Student: The target is a copper chaperone/mercuric ion binding protein from Actinomycetota, possibly a single domain of it. Its sequence is: MTTTTCSVPEVSCETCKNAIEGAVGQVAGVAAVEVDVPAKTVTVRHDDRVGPDQLVEVIEDQGYDVAGHR

The starting design, a 76-residue minibinder, is: SNEAEDWVHDKMDAIYDKIMREAIENGNLDVESVWEKMKKEFDEEIPEKYRELKEMHERRLRKRLERAIRKLRRAQ

In silico complex, binder last:
């Protein structure tokens, strides 16, 4: 299991959090996702099937810019 | 309060989903045409007191629309 944290500055409310968690949580190989609204981060625990670029694409497909990941 | 932000977000996402579904059903892959329909309903349904929240979500939803239509056009 690997943890990837994306910076998503546009996250501002619980509905934003729910939308992102729903979309990322449906990706095969994702075990957990947590959006921290005050911190503007999306933290994803996933296996080797999931790459960081895929997570970025899923988040961006919802209309949120991803400023970076680690 | 976060309640107003959540309400505006939910309402605008529902409008987006409805109009996007109609666009797909009609085969309309023109970003500007679909966006104008969305903007009209956003303006009708979101009270003026939430204008800043509406504009914030319009920027987000415009990006979402552009990405969605780009993917649909590639599938053609």
């Amino acid at each position: 299991m690997t943890t990837t944290t994306c910076s998503v500055p546009e996250v501002s409310c619980e509905t934003c959090k729910n939308a992102i968690e729903g979309a990322v949580g449906q990706v095969a190989g994702v075990a957990a996702v947590e959006v921290d609204v005050p911190a503007k981060t999306v933290t994803v625990r996933h296996d080797d099937r999931v790459g960081p670029d895929q997570l970025v694409e899923v988040i961006e497909d919802q209309g949120y810019d991803v400023a970076g990941h680690r | 309060s976060n309640e107003a932000e959540d309400w505006v977000h939910d309402k605008m996402d529902a409008i987006y989903d409805k109009i996007m579904r109609e666009a797909i059903e009609n085969g309309n892959l023109d970003v500007e045409s679909v966006w104008e329909k969305m903007k009209k309903e956003f303006d009708e349904e979101i009270p003026e007191k939430y204008r800043e929240l509406k504009e914030m979500h319009e920027r987000r939803l415009r990006k979402r629309l552009e990405r969605a239509i780009r993917k649909l056009r590639r599938a053609q």

Where does it sit on the target?

Tutor: The binder's first helix lies against the target's C13 to C16 stretch, and its third helix against the acidic region from target E57 to D65, with target E10 nearby. All structures and outcomes here are computed rather than measured, so experiments could disagree.

Student: The first round swaps H9→L in the binder's first helix, where histidine rests against target C13, T15 and C16. Does it gain affinity?

Tutor: No, predicted affinity falls. Leucine keeps target C13 and T15 but loses C16. Binder R60 gains a hydrogen bond to target Y64, while binder D6 and K63 each lose one to the target backbone. Histidine's flat, polar ring probably fits better.

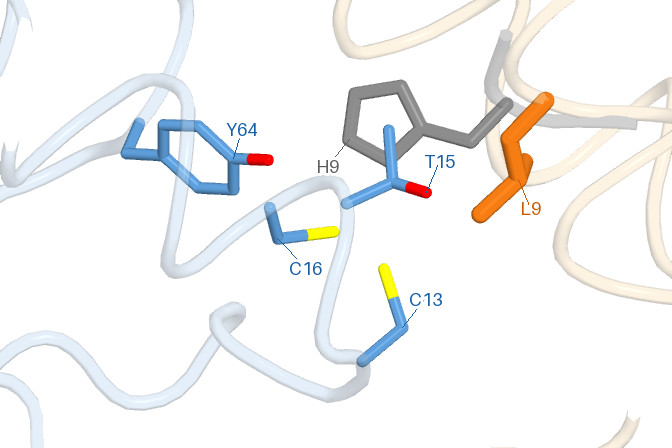
H9→L is shown with the old side chain gray, the new one orange, and target C13, T15, C16 and Y64 blue. Only one of the repeated predictions is pictured each time, with dashes for its possible hydrogen bonds; the text counts only contacts that most of the models share.

Student: Binder D6, in the first helix, hydrogen-bonds to target E14 and T15. Binder K63, in the third, forms salt bridges with target E10 and D65 and contacts G63. Tell me whether D6→T/K63→A affects binding.

Tutor: It seems to: modelled binding weakens, and no reliable pose emerges. Both swaps remove charged groups from the interface, so neither can be singled out.

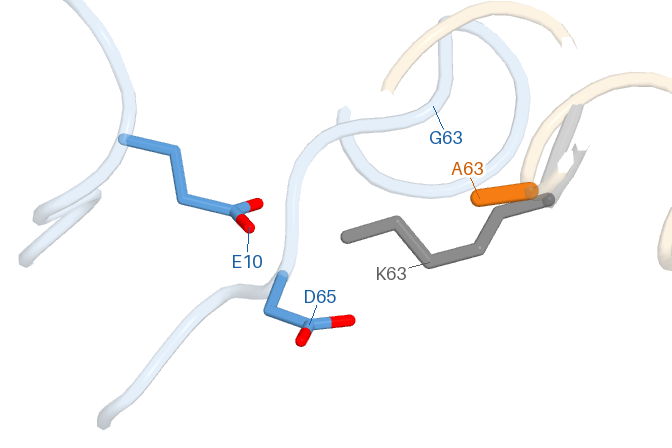
K63→A is shown with target E10, G63 and D65.

Student: In the binder's third helix, R64 leans on target Q62, and K71 pairs with target E57 and D61. Is complex formation favoured or disfavoured by R64→N/K71→E?

Tutor: Strongly disfavoured in the prediction, with the binder's placement uncertain. Glutamate may repel the acids that lysine attracted, and asparagine may be too short, but their effects are mixed here.

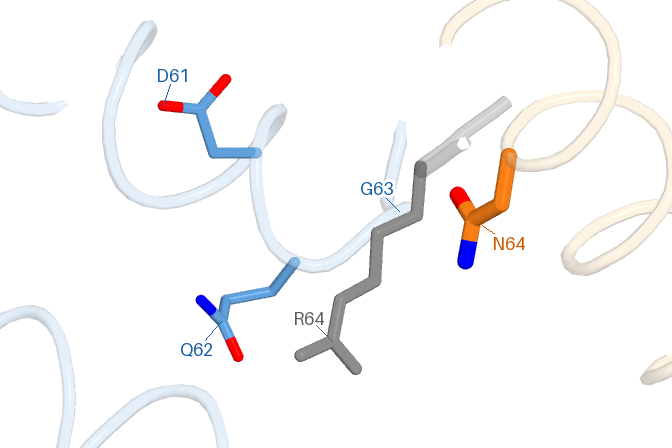
R64→N is shown with target D61, Q62 and G63.

Student: Take R64→K alone, at that same contact with target Q62. Is its effect on affinity positive, negative or null?

Tutor: Positive, as computed, so this becomes the current lead. Lysine still lies against target Q62, and binder D10 gains a hydrogen bond to target T15. A slimmer side chain that stays long and positive may let the binder settle more comfortably.

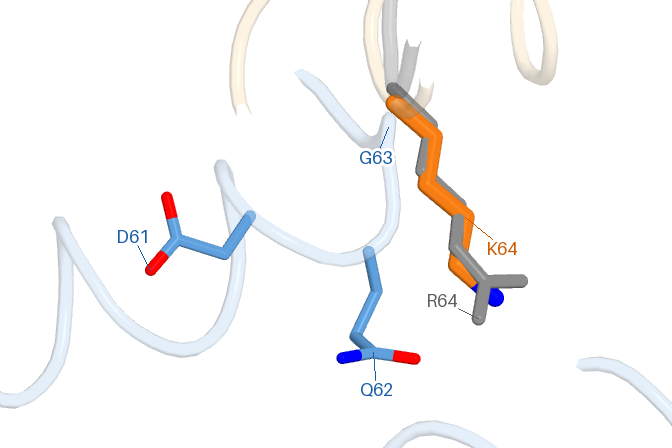
R64→K is shown with target D61, Q62 and G63.

Student: Binder N2, at the start of the first helix, has no lasting target contact. Does the N2→D variant bind less or more avidly than the current lead?

Tutor: About equally, by prediction. Aspartate finds no regular partner either, which probably explains it. The swap is not kept.

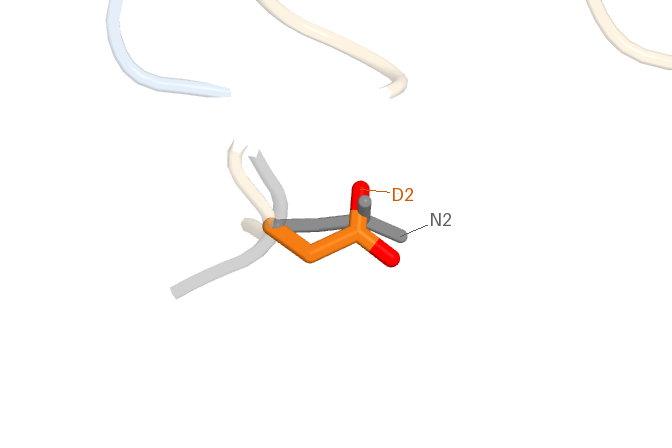
N2→D is shown, with no target residue close enough to draw.

Student: Binder K11, in the same helix, also lacks a consistent contact. Is K11→R a gain-of-affinity swap?

Tutor: No, predicted affinity is essentially unchanged. Arginine preserves the charge and likewise stays off the interface, so the current lead stands.

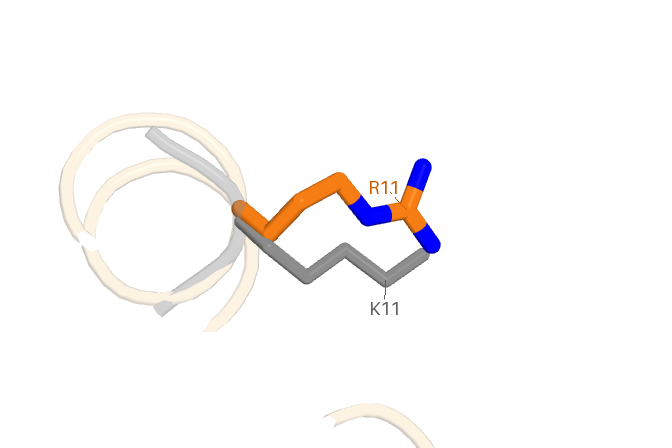
K11→R is shown, with no target residue near enough to appear.

Student: Binder K64 rests on target Q62. Tell me whether K64→N affects binding.

Tutor: It seems to: predicted binding weakens sharply, and the binder has no dependable placement. Asparagine is therefore costly even with binder K71 intact, perhaps because it lacks the reach and charge of lysine and arginine.

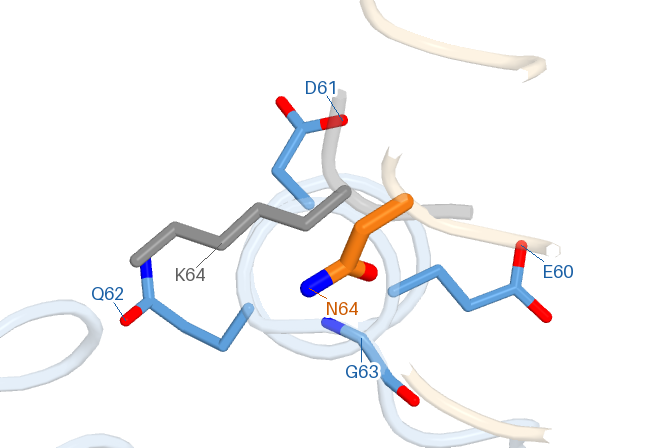
K64→N is shown with target E60, D61, Q62 and G63.

Student: Binder R60, in the third helix, lies against target G63 and Y64. Does R60→P favour or disfavour the complex?

Tutor: It disfavours the modelled complex. Proline touches the same residues, and binder R59 gains a salt bridge to target E10. However, binder H9 loses target C16, and binder K63 loses its hydrogen bond to target G63. Proline may distort the helix and shift the interface.

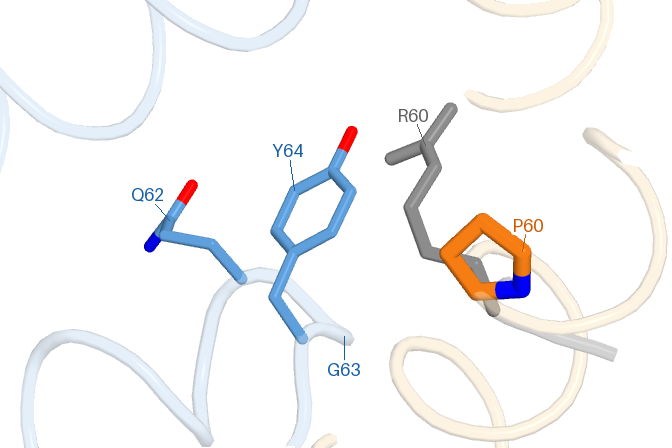
R60→P is shown with target Q62, G63 and Y64.

Student: Binder K63 bridges target E10 and D65, and both touches target G63 and hydrogen-bonds to its backbone. Is the effect of K63→A alone positive, negative or null?

Tutor: Negative for predicted affinity. Alanine only grazes target G63. Binder D6, H9 and D10 pick up contacts with target C13, Y64 and T15 respectively, but these apparently cannot replace a positive charge between two acids.

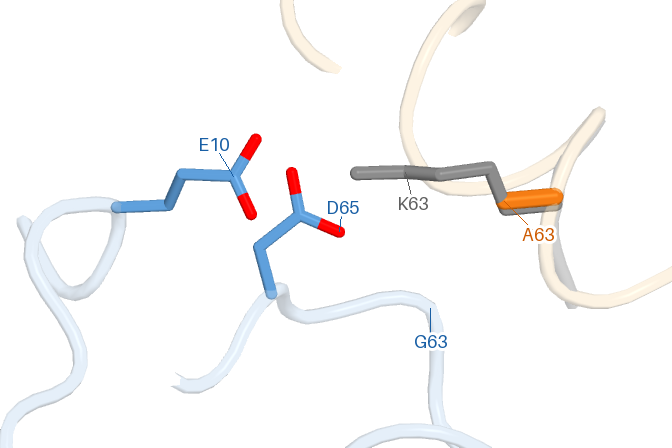
K63→A is shown with target E10, G63 and D65.

Student: Binder D6 hydrogen-bonds to the backbone of target E14 and T15, and to the T15 side chain. Does D6→L bind less or more avidly than the current lead?

Tutor: Less avidly, as modelled. Leucine touches target T15 but cannot make those bonds. Binder H9 also loses target C16, and binder D10 its bond to target T15. Aspartate probably caps the start of the target helix, where backbone NH groups need an acceptor.

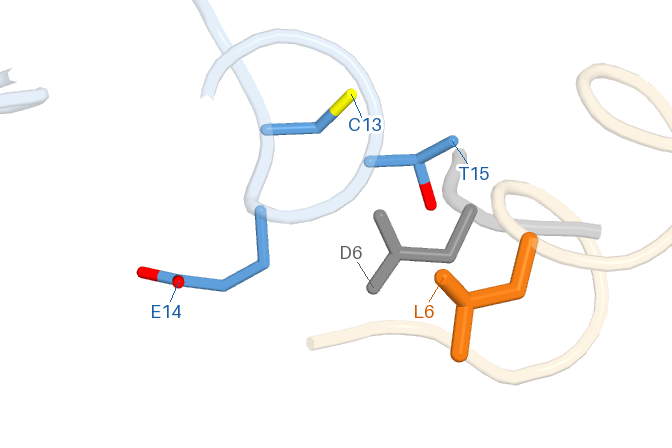
D6→L is shown with target C13, E14 and T15.

Student: Binder R67, in the third helix, lies against target E60 and D61, forms salt bridges with both, and hydrogen-bonds to the E60 backbone. Does R67→I gain affinity?

Tutor: No, it reduces computed affinity. Isoleucine retains only packing against target D61. The likely cost is the lost charge pairing and backbone bond, which a hydrocarbon cannot supply.

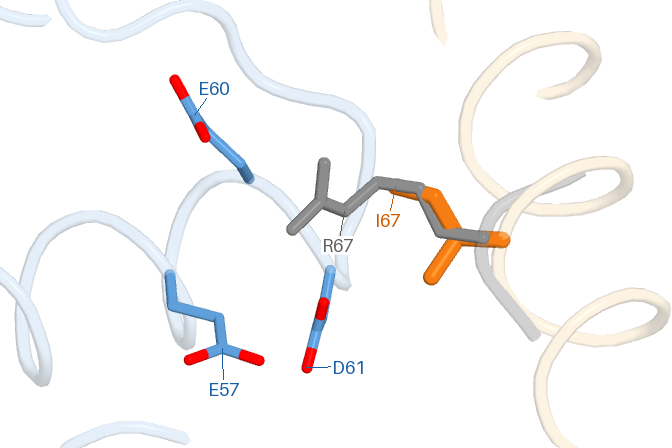
R67→I is shown with target E57, E60 and D61.

Student: Binder K64 meets target Q62, and binder R67 holds target E60 and D61. Tell me whether K64→T/R67→N affects binding.

Tutor: It seems to: binding is expected to be much weaker, and no trustworthy pose results. Losing two long, positive side chains beside an acidic surface is a plausible cause, though this round cannot divide the blame.

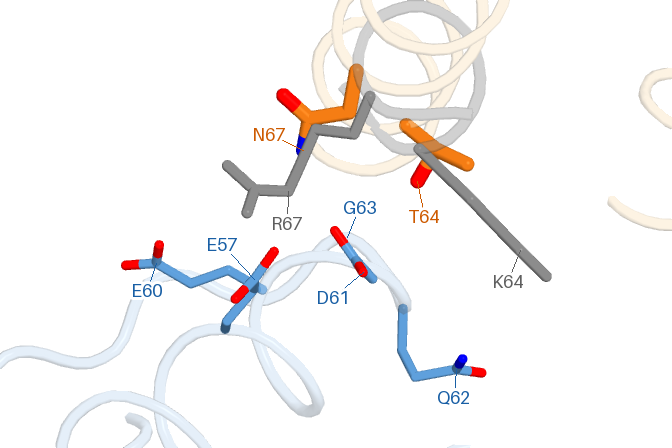
K64→T/R67→N is shown with target E57, E60, D61, Q62 and G63.

Student: D6→E/R67→E changes the binder's links to target E14 and T15 and to target E60 and D61. Is complex formation favoured or disfavoured?

Tutor: Heavily disfavoured, by prediction, leaving the arrangement unresolved. Glutamate at binder position 67 would face like charges, and at position 6 it may be too long for the backbone bonds. Either or both could matter.

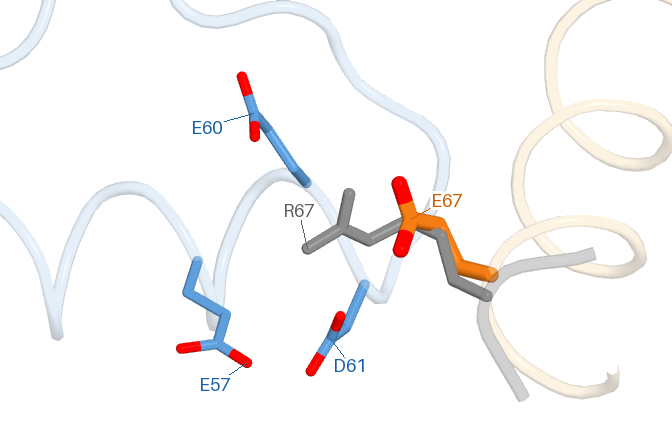
R67→E is shown with target E57, E60 and D61.

Student: Back at binder R60, against target G63 and Y64, is the effect of R60→Y positive, negative or null?

Tutor: Strongly negative for modelled affinity. Without a credible pose, contacts cannot explain it, though a broad, rigid ring may not fit where flexible arginine does.

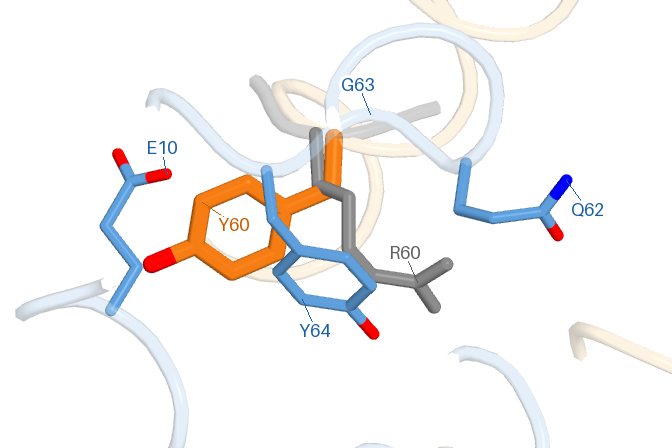
R60→Y is shown with target E10, Q62, G63 and Y64.

Student: Binder D10, in the first helix, hydrogen-bonds to target T15. Does D10→L bind less or more avidly than the current lead?

Tutor: More avidly, in the prediction, so it joins R64→K in the current lead. Leucine trades the hydrogen bond for packing on target T15. Threonine has a methyl group as well as a hydroxyl, and covering it may be worth more than a bond that competes with water.

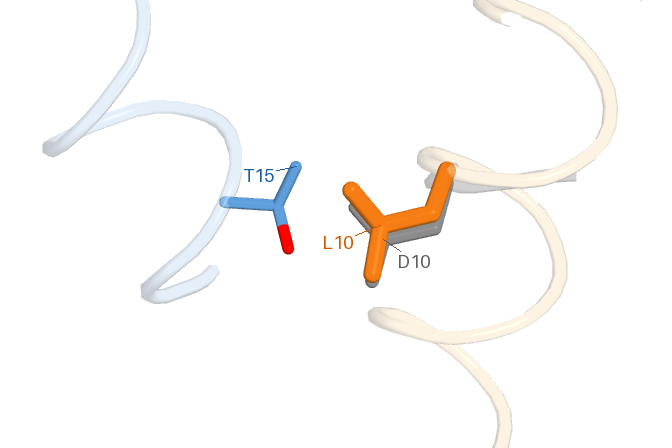
D10→L is shown with target T15.

Student: Is K64→T by itself, at the binder's contact with target Q62, a gain-of-affinity swap?

Tutor: No, predicted affinity drops steeply. Threonine merely brushes target D61, Q62 and G63. Binder K63 stops packing on target G63, and binder R67 loses its bond to the target E60 backbone. As with asparagine, a short, neutral side chain seems unable to keep this helix seated.

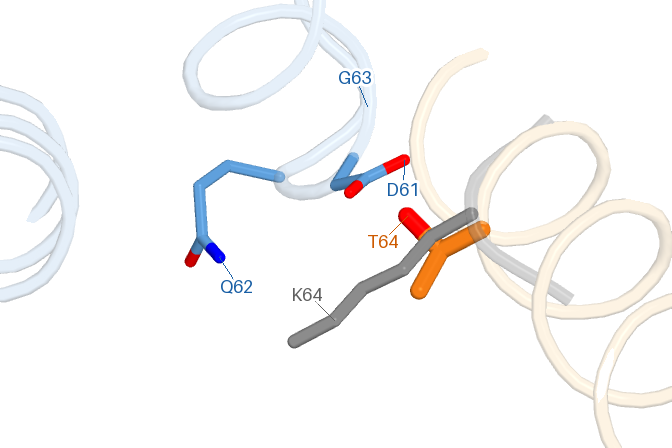
K64→T is shown with target D61, Q62 and G63.

Student: Binder R60 covers target G63 and Y64, while binder R67 pairs with target E60 and D61. Tell me whether R60→K/R67→V affects binding.

Tutor: It seems to: computed binding weakens greatly. Lysine touches target E10 and Y64, valine only target D61, and binder H9 loses target C16. The missing salt bridges echo R67→I, but the lysine's share is unknown.

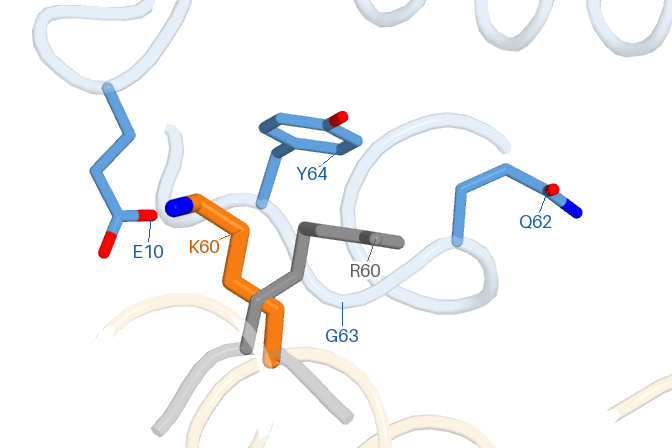
R60→K is shown with target E10, Q62, G63 and Y64.

Student: Binder K49, in a loop, and H57, in the third helix, make no persistent target contact. Is complex formation favoured or disfavoured by K49→E/H57→Q?

Tutor: Favoured, as modelled, and both swaps enter the current lead. Neither new residue steadily touches the target, although binder R60 gains a hydrogen bond to the target Q62 backbone. The benefit may be indirect, and the contacts do not reveal which swap is responsible.

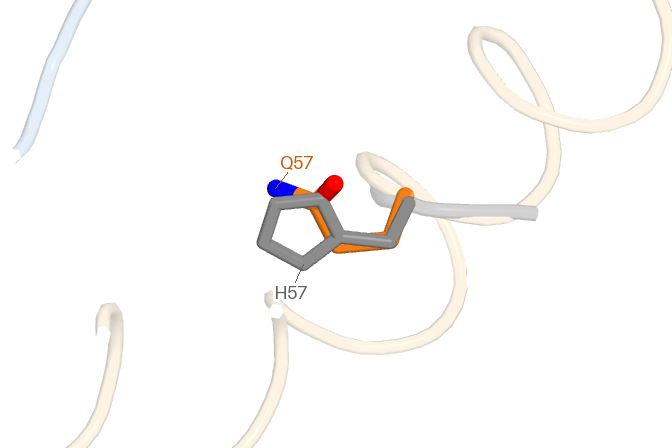
H57→Q is shown, with no target residue close enough to draw.

Student: Which design comes out best overall?

Tutor: The one carrying D10→L/K49→E/H57→Q/R64→K. It is predicted to bind far better than the start, with a confidently modelled interface. Its sequence is: SNEAEDWVHLKMDAIYDKIMREAIENGNLDVESVWEKMKKEFDEEIPEEYRELKEMQERRLRKKLERAIRKLRRAQ

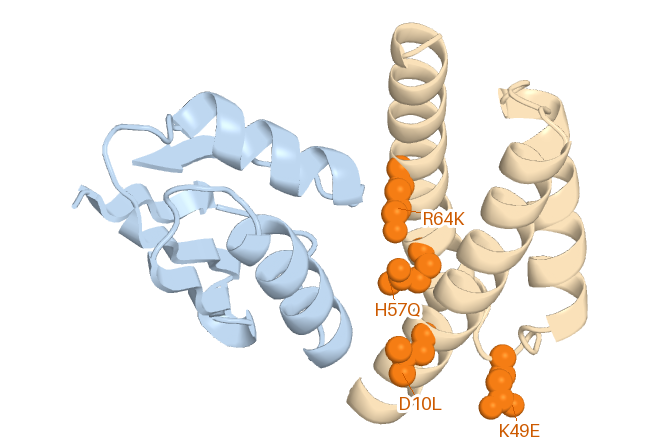
The whole final complex is shown with the target pale blue, the binder pale orange, and the side chains that differ from the start as orange spheres.

Student: So what does this target want from a binder?

Tutor: Along the binder's third helix, the predictions favour long, positive side chains. K63 pairs with target E10 and D65, R67 with target E60 and D61, and K71 with target E57 and D61, though K71 is never changed alone. Binder R60 covers target G63 and Y64. Binder position 64, against target Q62, does best with lysine among the residues tried, followed by arginine.

Along the binder's first helix, they favour a mix of polar and nonpolar groups: aspartate at 6 for the backbone of target E14 and T15, histidine at 9 for target T15, C16 and Y64, and leucine at 10 for target T15. Binder E5 also contacts target S12 and C13 in the final model, but no round tests it.

The predictions argue against short, neutral residues at binder positions 63, 64 and 67, proline or tyrosine at 60, and leucine at 6 or 9. Acids facing the target's acidic patch also look unfavourable, though that evidence comes from paired swaps. A hydrophobic swap helps at binder position 10, but is disfavoured where it removes backbone hydrogen bonds or salt bridges.